Side-chain chemistry at a nanobody interface with TonB

A surface that mixes acidic residues with small nonpolar ones poses a chemical problem: its carboxylates and exposed backbone need polar partners to replace water, while the neighbouring hydrocarbon needs close packing. This was the character of the site on TonB from the endosymbiont of Tevnia jerichonana, here targeted by a nanobody. All structures were modelled, so every effect on binding is a prediction rather than a measurement.

Target sequence: MPLVRIPPRYPRRALLRRSEGHVVVQFTIDPDGGVSDPKVVEAEPKGFFEQAALRAIRGWKFQPQLENGVAVARSATQTIRFSLKK

Starting nanobody: QVQLVESGGGLVQAGGSLRLSCAASGFTFSDYSMYWYRQAPGKEREWVAAISSSDGRPRYADSVKGRFTISRDNAKNTVYLQMNSLKPEDTAVYYCNVFVVIRGTLNKNYWGQGTQVTVSA

The two are predicted to dock like this:
């Protein structure tokens, strides 16, 4: 669960085609809570939302993982949804 | 078989510089972010710097920003920590670290044995 969430920008090509969907991103939560090495592991539909999701998640912040009082890196997954509200 | 071997520590006067190296083996180095930590006498180990595998973006603890630079050489499987403007409070054992994520069973932090840095007044 992110502590800071920056919403993705809706891609223009997706707006023009009225496309909706989601992207699943796997990434590392760094010891400072920042995001490293984001990778798309699923996208529906493919080709519309991946870069918007990656750009957004790089600005997100999470609670760091502690092991014996030491902040350490950990793997995480996030689904980023793109929907057109009325 | 993940191995991390730090080197380059030593004794230096305040205001001086040192460059630490960490030679890595036993994993696909270019796929993983690398980290430096330190542990001063009587204190808990603390994170110092990180460098992302995908874009090479460095991150730093506030206490070292502007003085330390992390870098990596994927051809040599090595991560570096350039430490400038050293202060006595930088005295610590410095550790190289990687978090390896392999399908199912090898999600683990690996640590080197550390290299001592001593900064005299």

Residues are numbered sequentially along each chain, not by an antibody scheme. Initially, the nanobody's CDR1 and CDR2 faced target residues D30, P31, D32 and D37, while its CDR3 lay along target V72 to S75. Framework residues reached both regions.

1. Y35D/S52A/R59T was predicted to bind far worse than the starting design. In CDR1, Y35 had hydrogen-bonded to target D30 and packed on P31 and A73; in CDR2, S52 had hydrogen-bonded to target D37 and R59 had formed salt bridges with D30 and D32. The mutant had no reliable pose. Adding an acid while removing a base plausibly disfavoured this acidic patch.

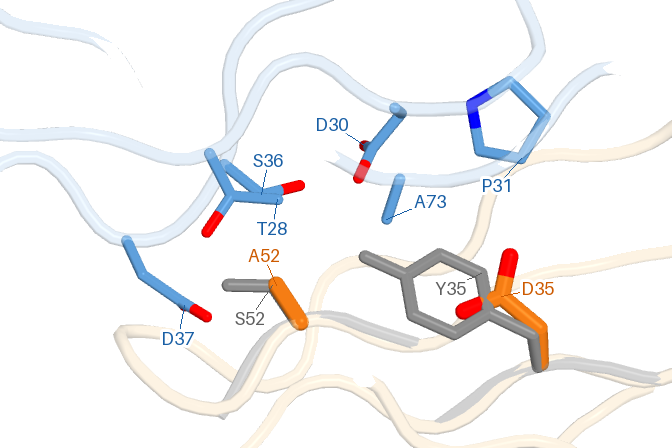
Y35D and S52A laid onto the earlier pose near target D30, P31 and D37, with old side chains gray, new ones orange and target residues blue. In every panel, a dashed line is a polar contact in that particular model; a bond that most other predictions lack is treated as absent in the text.

2. F99L/N107E, both in CDR3, outperformed the starting design in silico and became the running best. Leucine kept the phenylalanine's packing on target A73 and R74, but not S75. Whereas N107 had made no steady contact, glutamate hydrogen-bonded to the backbone and side chain of target S75, a plausible source of the gain. Nanobody S52 also acquired a hydrogen bond to target S36.

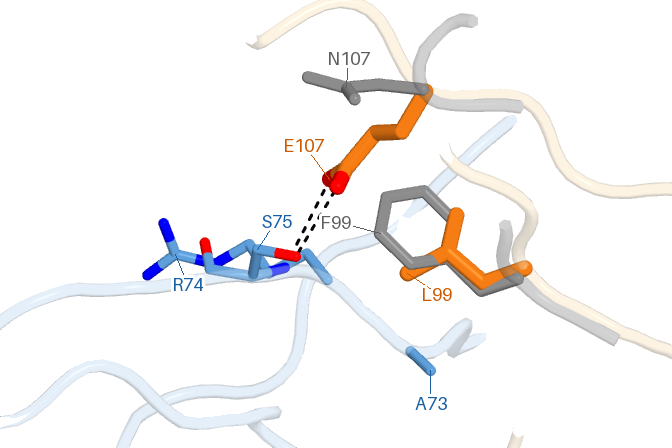
F99L and N107E beside target A73, R74 and S75.

3. Y35E/R57Y was predicted to diminish binding sharply. No dependable pose emerged to replace the contacts of Y35 or the hydrogen bond from R57, in CDR2, to the backbone of target V35. Glutamate may have been repelled by target D30, the tyrosine's former partner.

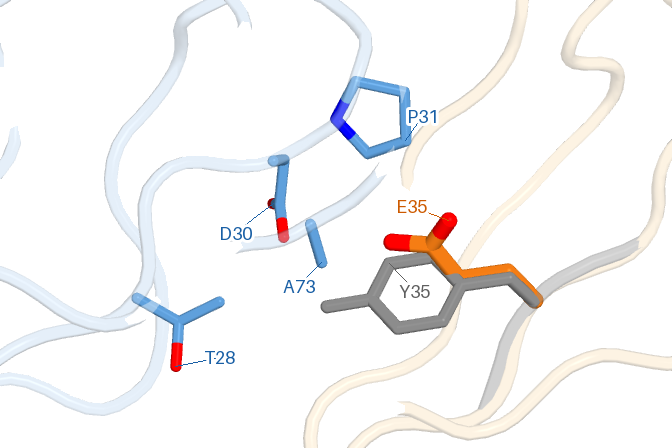
Y35E laid onto the earlier pose near target T28, D30, P31 and A73.

4. Y35L/S54R/R59H greatly underperformed the running best in silico. S54, in CDR2, had hydrogen-bonded to target D37, and the mutant could not be placed with confidence. Leucine lacks the hydroxyl that Y35 offered target D30, and a largely neutral histidine would poorly replace the salt bridges of R59.

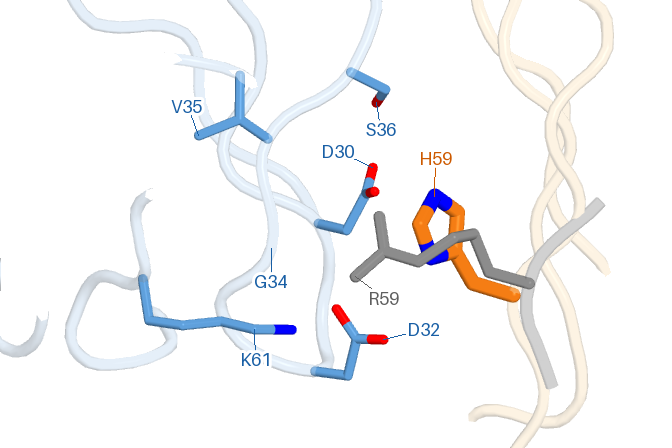
R59H near target D30, D32 and K61.

5. S52Y/S53N/R59H, all in CDR2, was predicted to bind much worse. Tyrosine exchanged the serine's hydrogen bond to target S36 for one to D30 and packed on both. Asparagine merely rested against target D37, to which S53 had hydrogen-bonded, and histidine only grazed D32. The new tyrosine contacts apparently could not offset the lost polar pairings.

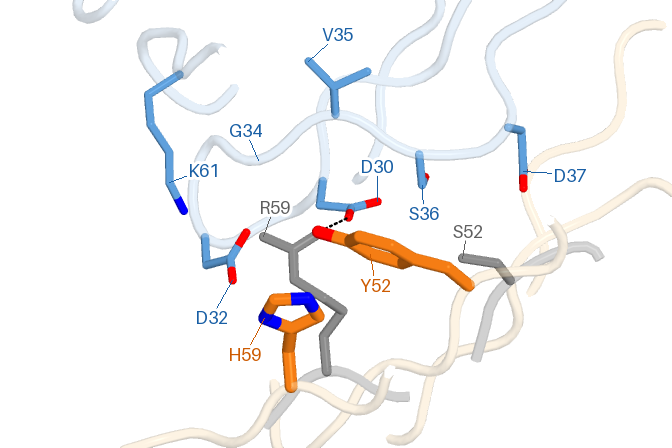
S52Y and R59H among target D30, D32, S36 and D37.

6. S33V/S54G/I102F was predicted to boost binding and was carried forward. In CDR1, valine traded a hydrogen bond to target D37 for packing on S36 and D37. Glycine gave up the serine's side-chain contacts but kept the backbone hydrogen bond to target D37. Position 102, in CDR3, made no steady contact before or after. Nanobody Y35 also gained packing on target D30, so a closer fit may have outweighed the lost hydrogen bonds.

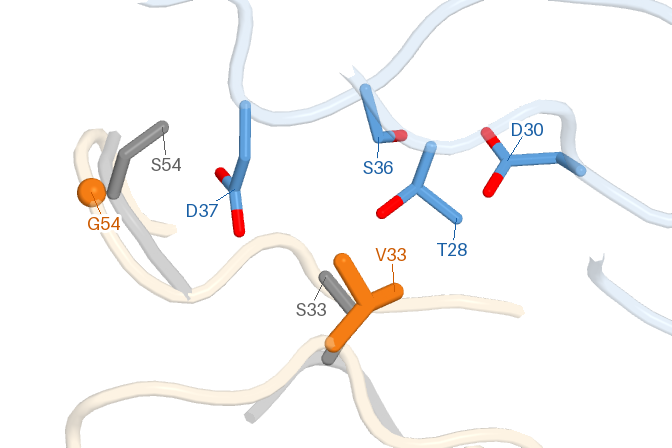
S33V and S54G near target T28, D30, S36 and D37.

7. S52L/L99V/N109K was predicted to bind far worse. S52 had by then only brushed target S36 and D37, while in CDR3, L99 had packed on A73 and R74, and N109 on V72. Crowding at 52, shorter reach at 99 or the charge at 109 could each have contributed, but no credible pose was available to distinguish them.

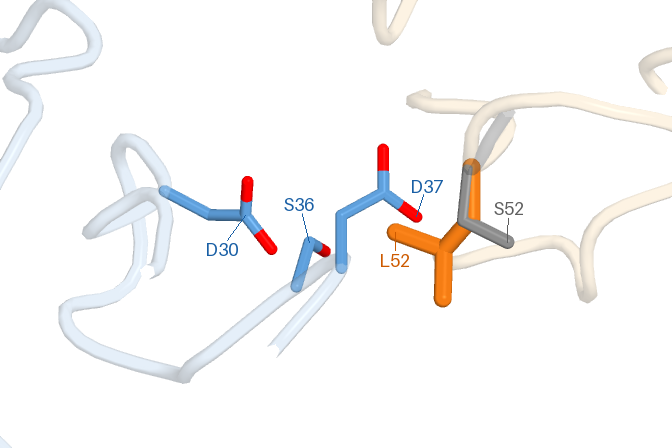
S52L laid onto the earlier pose near target D30, S36 and D37.

8. P58T/L99F/E107P underperformed in silico. Position 58, in CDR2, made no steady contact with either side chain, and phenylalanine packed on target A73 and R74 as leucine had. Proline, however, lost the glutamate's hydrogen bonds to target S75, the most evident explanation. Framework W111 also left target V72.

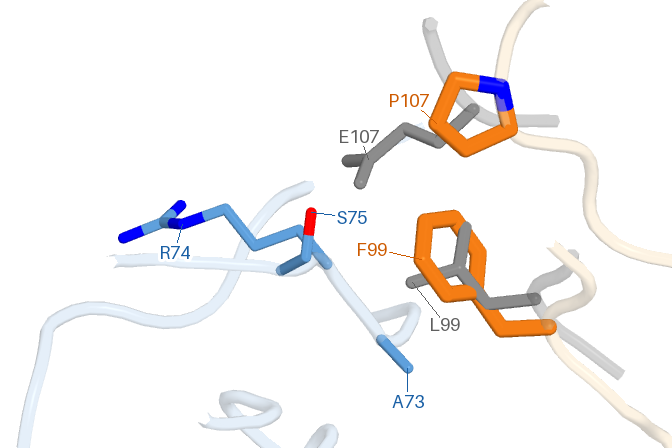
L99F and E107P beside target A73, R74 and S75.

9. Y32K/R57M/P58T was predicted to bind better and became the running best. In CDR1, lysine just reached target D37, where tyrosine had made no steady contact. Methionine gave up the arginine's hydrogen bond to the backbone of target V35, and position 58 remained off the interface. Nanobody N109 gained a hydrogen bond to the backbone of target A73. These contacts did not clearly explain the improvement.

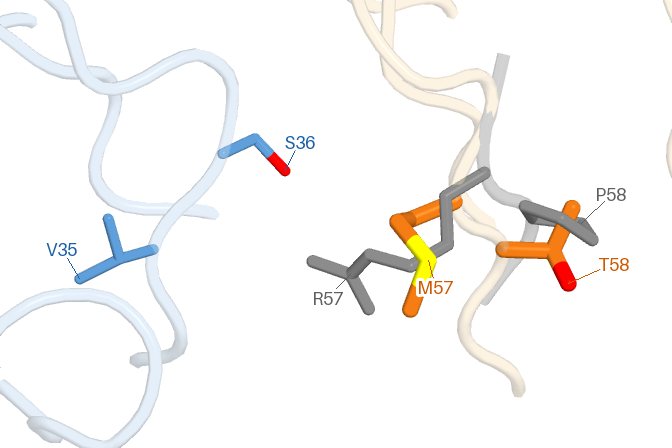
R57M and P58T near target V35 and S36.

10. G54P/L99R was predicted to diminish binding greatly. Proline, which has no amide hydrogen, lost the glycine's backbone hydrogen bond to target D37, and nanobody V33 lost its packing on target S36 and D37. Arginine packed on target A73 to S75 and hydrogen-bonded to T28. Disruption around D37 may have outweighed these additions, although a charge at 99 could also have been costly.

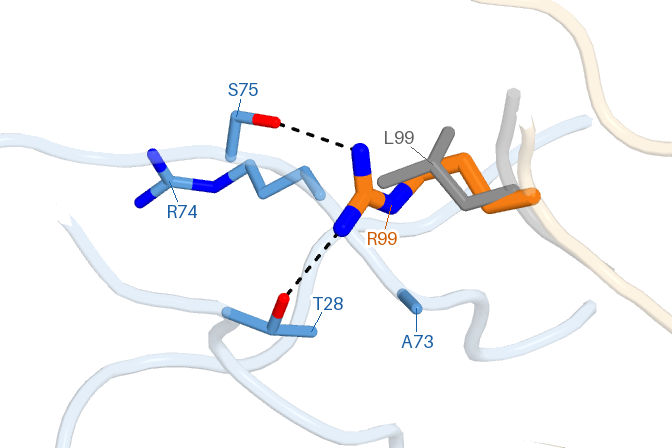
L99R among target T28, A73, R74 and S75.

11. S53R/G54T fell short of the running best in silico. Arginine kept the backbone hydrogen bond to target D37 but replaced the serine's side-chain bond with packing, forming no salt bridge despite its charge. Threonine, unlike glycine, made no steady contact. This turn seemed to suit small residues.

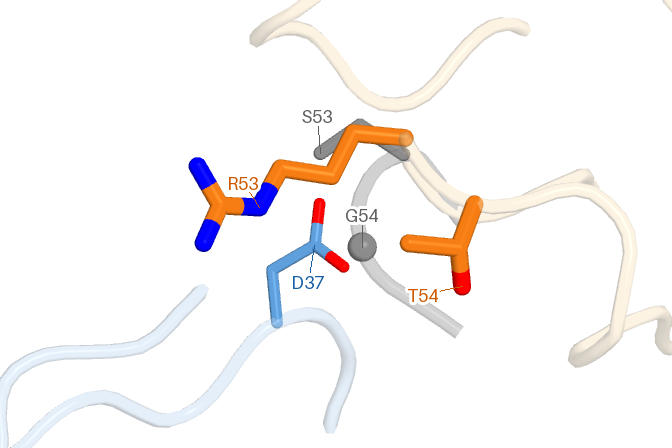
S53R and G54T beside target D37.

12. R59K/V101L/E107D left predicted binding about unchanged and was not retained. Lysine preserved the salt bridges to target D30 and D32, though not the arginine's contacts with G34 and the V35 backbone. In CDR3, leucine packed on target S75, which V101 had scarcely reached, while aspartate kept only the hydrogen bond to that residue's backbone. Either the conserved charges sufficed or gains and losses cancelled.

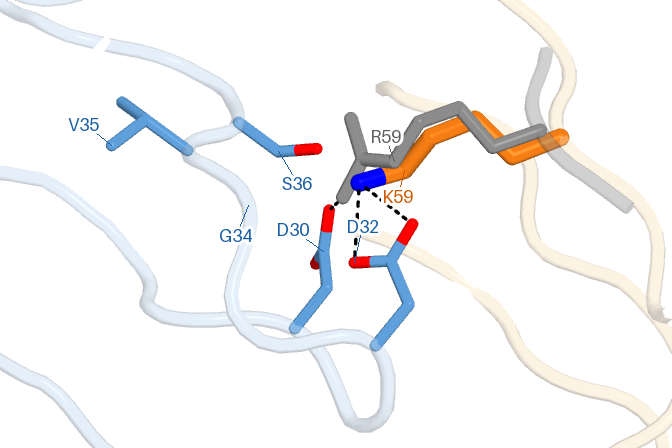
R59K near target D30, D32, G34 and V35.

13. Y35I/G54T/N109Y was predicted to bind worse. Isoleucine packed only on target P31, losing the tyrosine's contacts with D30 and A73, and nanobody V33 shifted from target S36 and D37 to T28. Threonine this time hydrogen-bonded to target D37 through both backbone and side chain. Y109 kept the asparagine's contacts and added packing on target A73. The losses at 35 and 33 therefore seemed the likeliest cause.

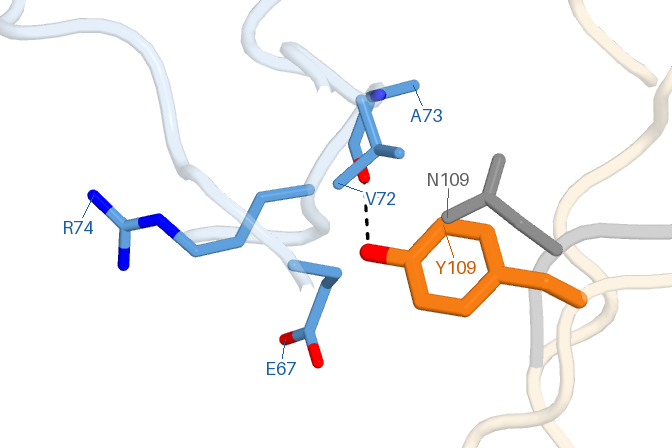
N109Y near target E67, V72, A73 and R74.

14. S52L/D55W/N109Q underperformed by a wide margin in silico. In CDR2, D55 had formed a salt bridge with target R58, despite lying near the like-charged D37; N109 had contacted target V72 and the A73 backbone. The mutant gave no trustworthy pose. Leucine at 52 had also accompanied that outcome in mutant 7, suggesting limited room without proving it.

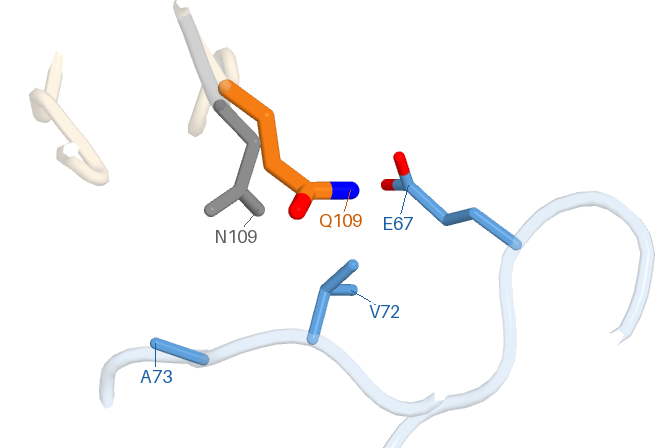
N109Q laid onto the earlier pose near target E67, V72 and A73.

15. D55P/L99F was predicted to diminish binding. Proline removed the like-charge pairing with target D37 but also the salt bridge to R58, and neighbouring G54 lost its backbone hydrogen bond to D37. Phenylalanine extended the leucine's packing to target S75, while nanobody E107 lost its bond to the S75 backbone. Lost polar contacts in both loops may have outweighed the extra packing.

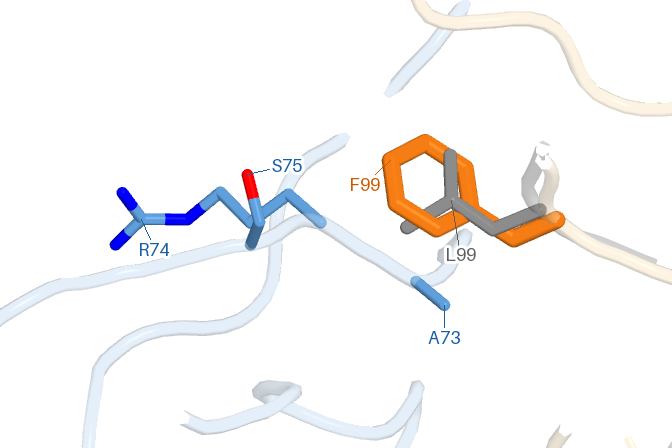
L99F beside target A73, R74 and S75.

16. Y35N/R59Y was predicted to bind far worse, and no convincing pose was found. Asparagine lacks the ring that had covered target D30, P31 and A73, and tyrosine cannot reproduce the arginine's salt bridges to D30 and D32. Both replacements thus probably removed support from the same patch.

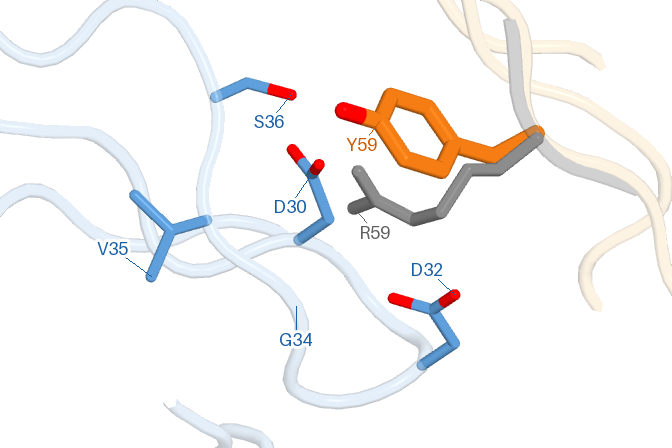
R59Y laid onto the earlier pose near target D30, D32, G34 and V35.

The best design overall was mutant 9, which carried Y32K/S33V/S54G/R57M/P58T/F99L/I102F/N107E relative to the start. It was predicted to bind far better than the starting nanobody, with a confidently modelled interface.

Final nanobody: QVQLVESGGGLVQAGGSLRLSCAASGFTFSDKVMYWYRQAPGKEREWVAAISSGDGMTRYADSVKGRFTISRDNAKNTVYLQMNSLKPEDTAVYYCNVLVVFRGTLEKNYWGQGTQVTVSA

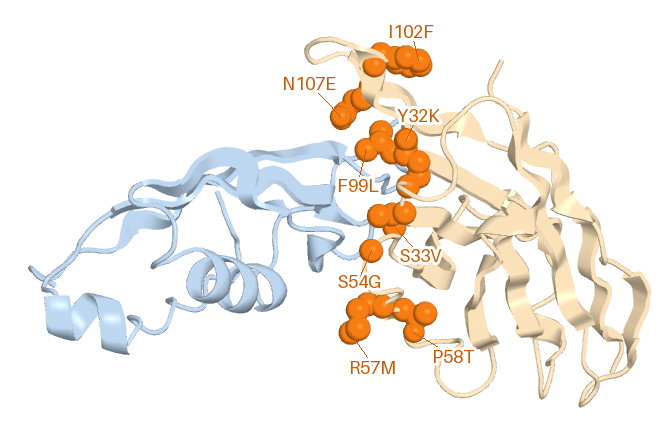
The final complex, with the target pale blue, the nanobody pale orange and side chains that differ from the start as orange spheres.

Because replacements were always combined, individual preferences remain inferences. At target D30, P31 and D32, the predictions favoured a tyrosine at nanobody position 35, supplying both ring and hydroxyl, and a positive charge at 59, either arginine or possibly lysine. Around target S36 and D37, they favoured valine at 33, serines at 52 and 53, and glycine at 54, with D55 paired to target R58. Along target V72 to S75, they favoured leucine at 99, an acidic hydrogen-bond acceptor at 107 and N109 against V72 and the A73 backbone. Framework Y37, R45, W47 and W111, never varied, supplied packing on target P31, D32, V70 and V72. The changes to avoid, on these predictions, were replacing Y35, neutralising position 59, enlarging 52 or 53, and placing proline at 54, 55 or 107.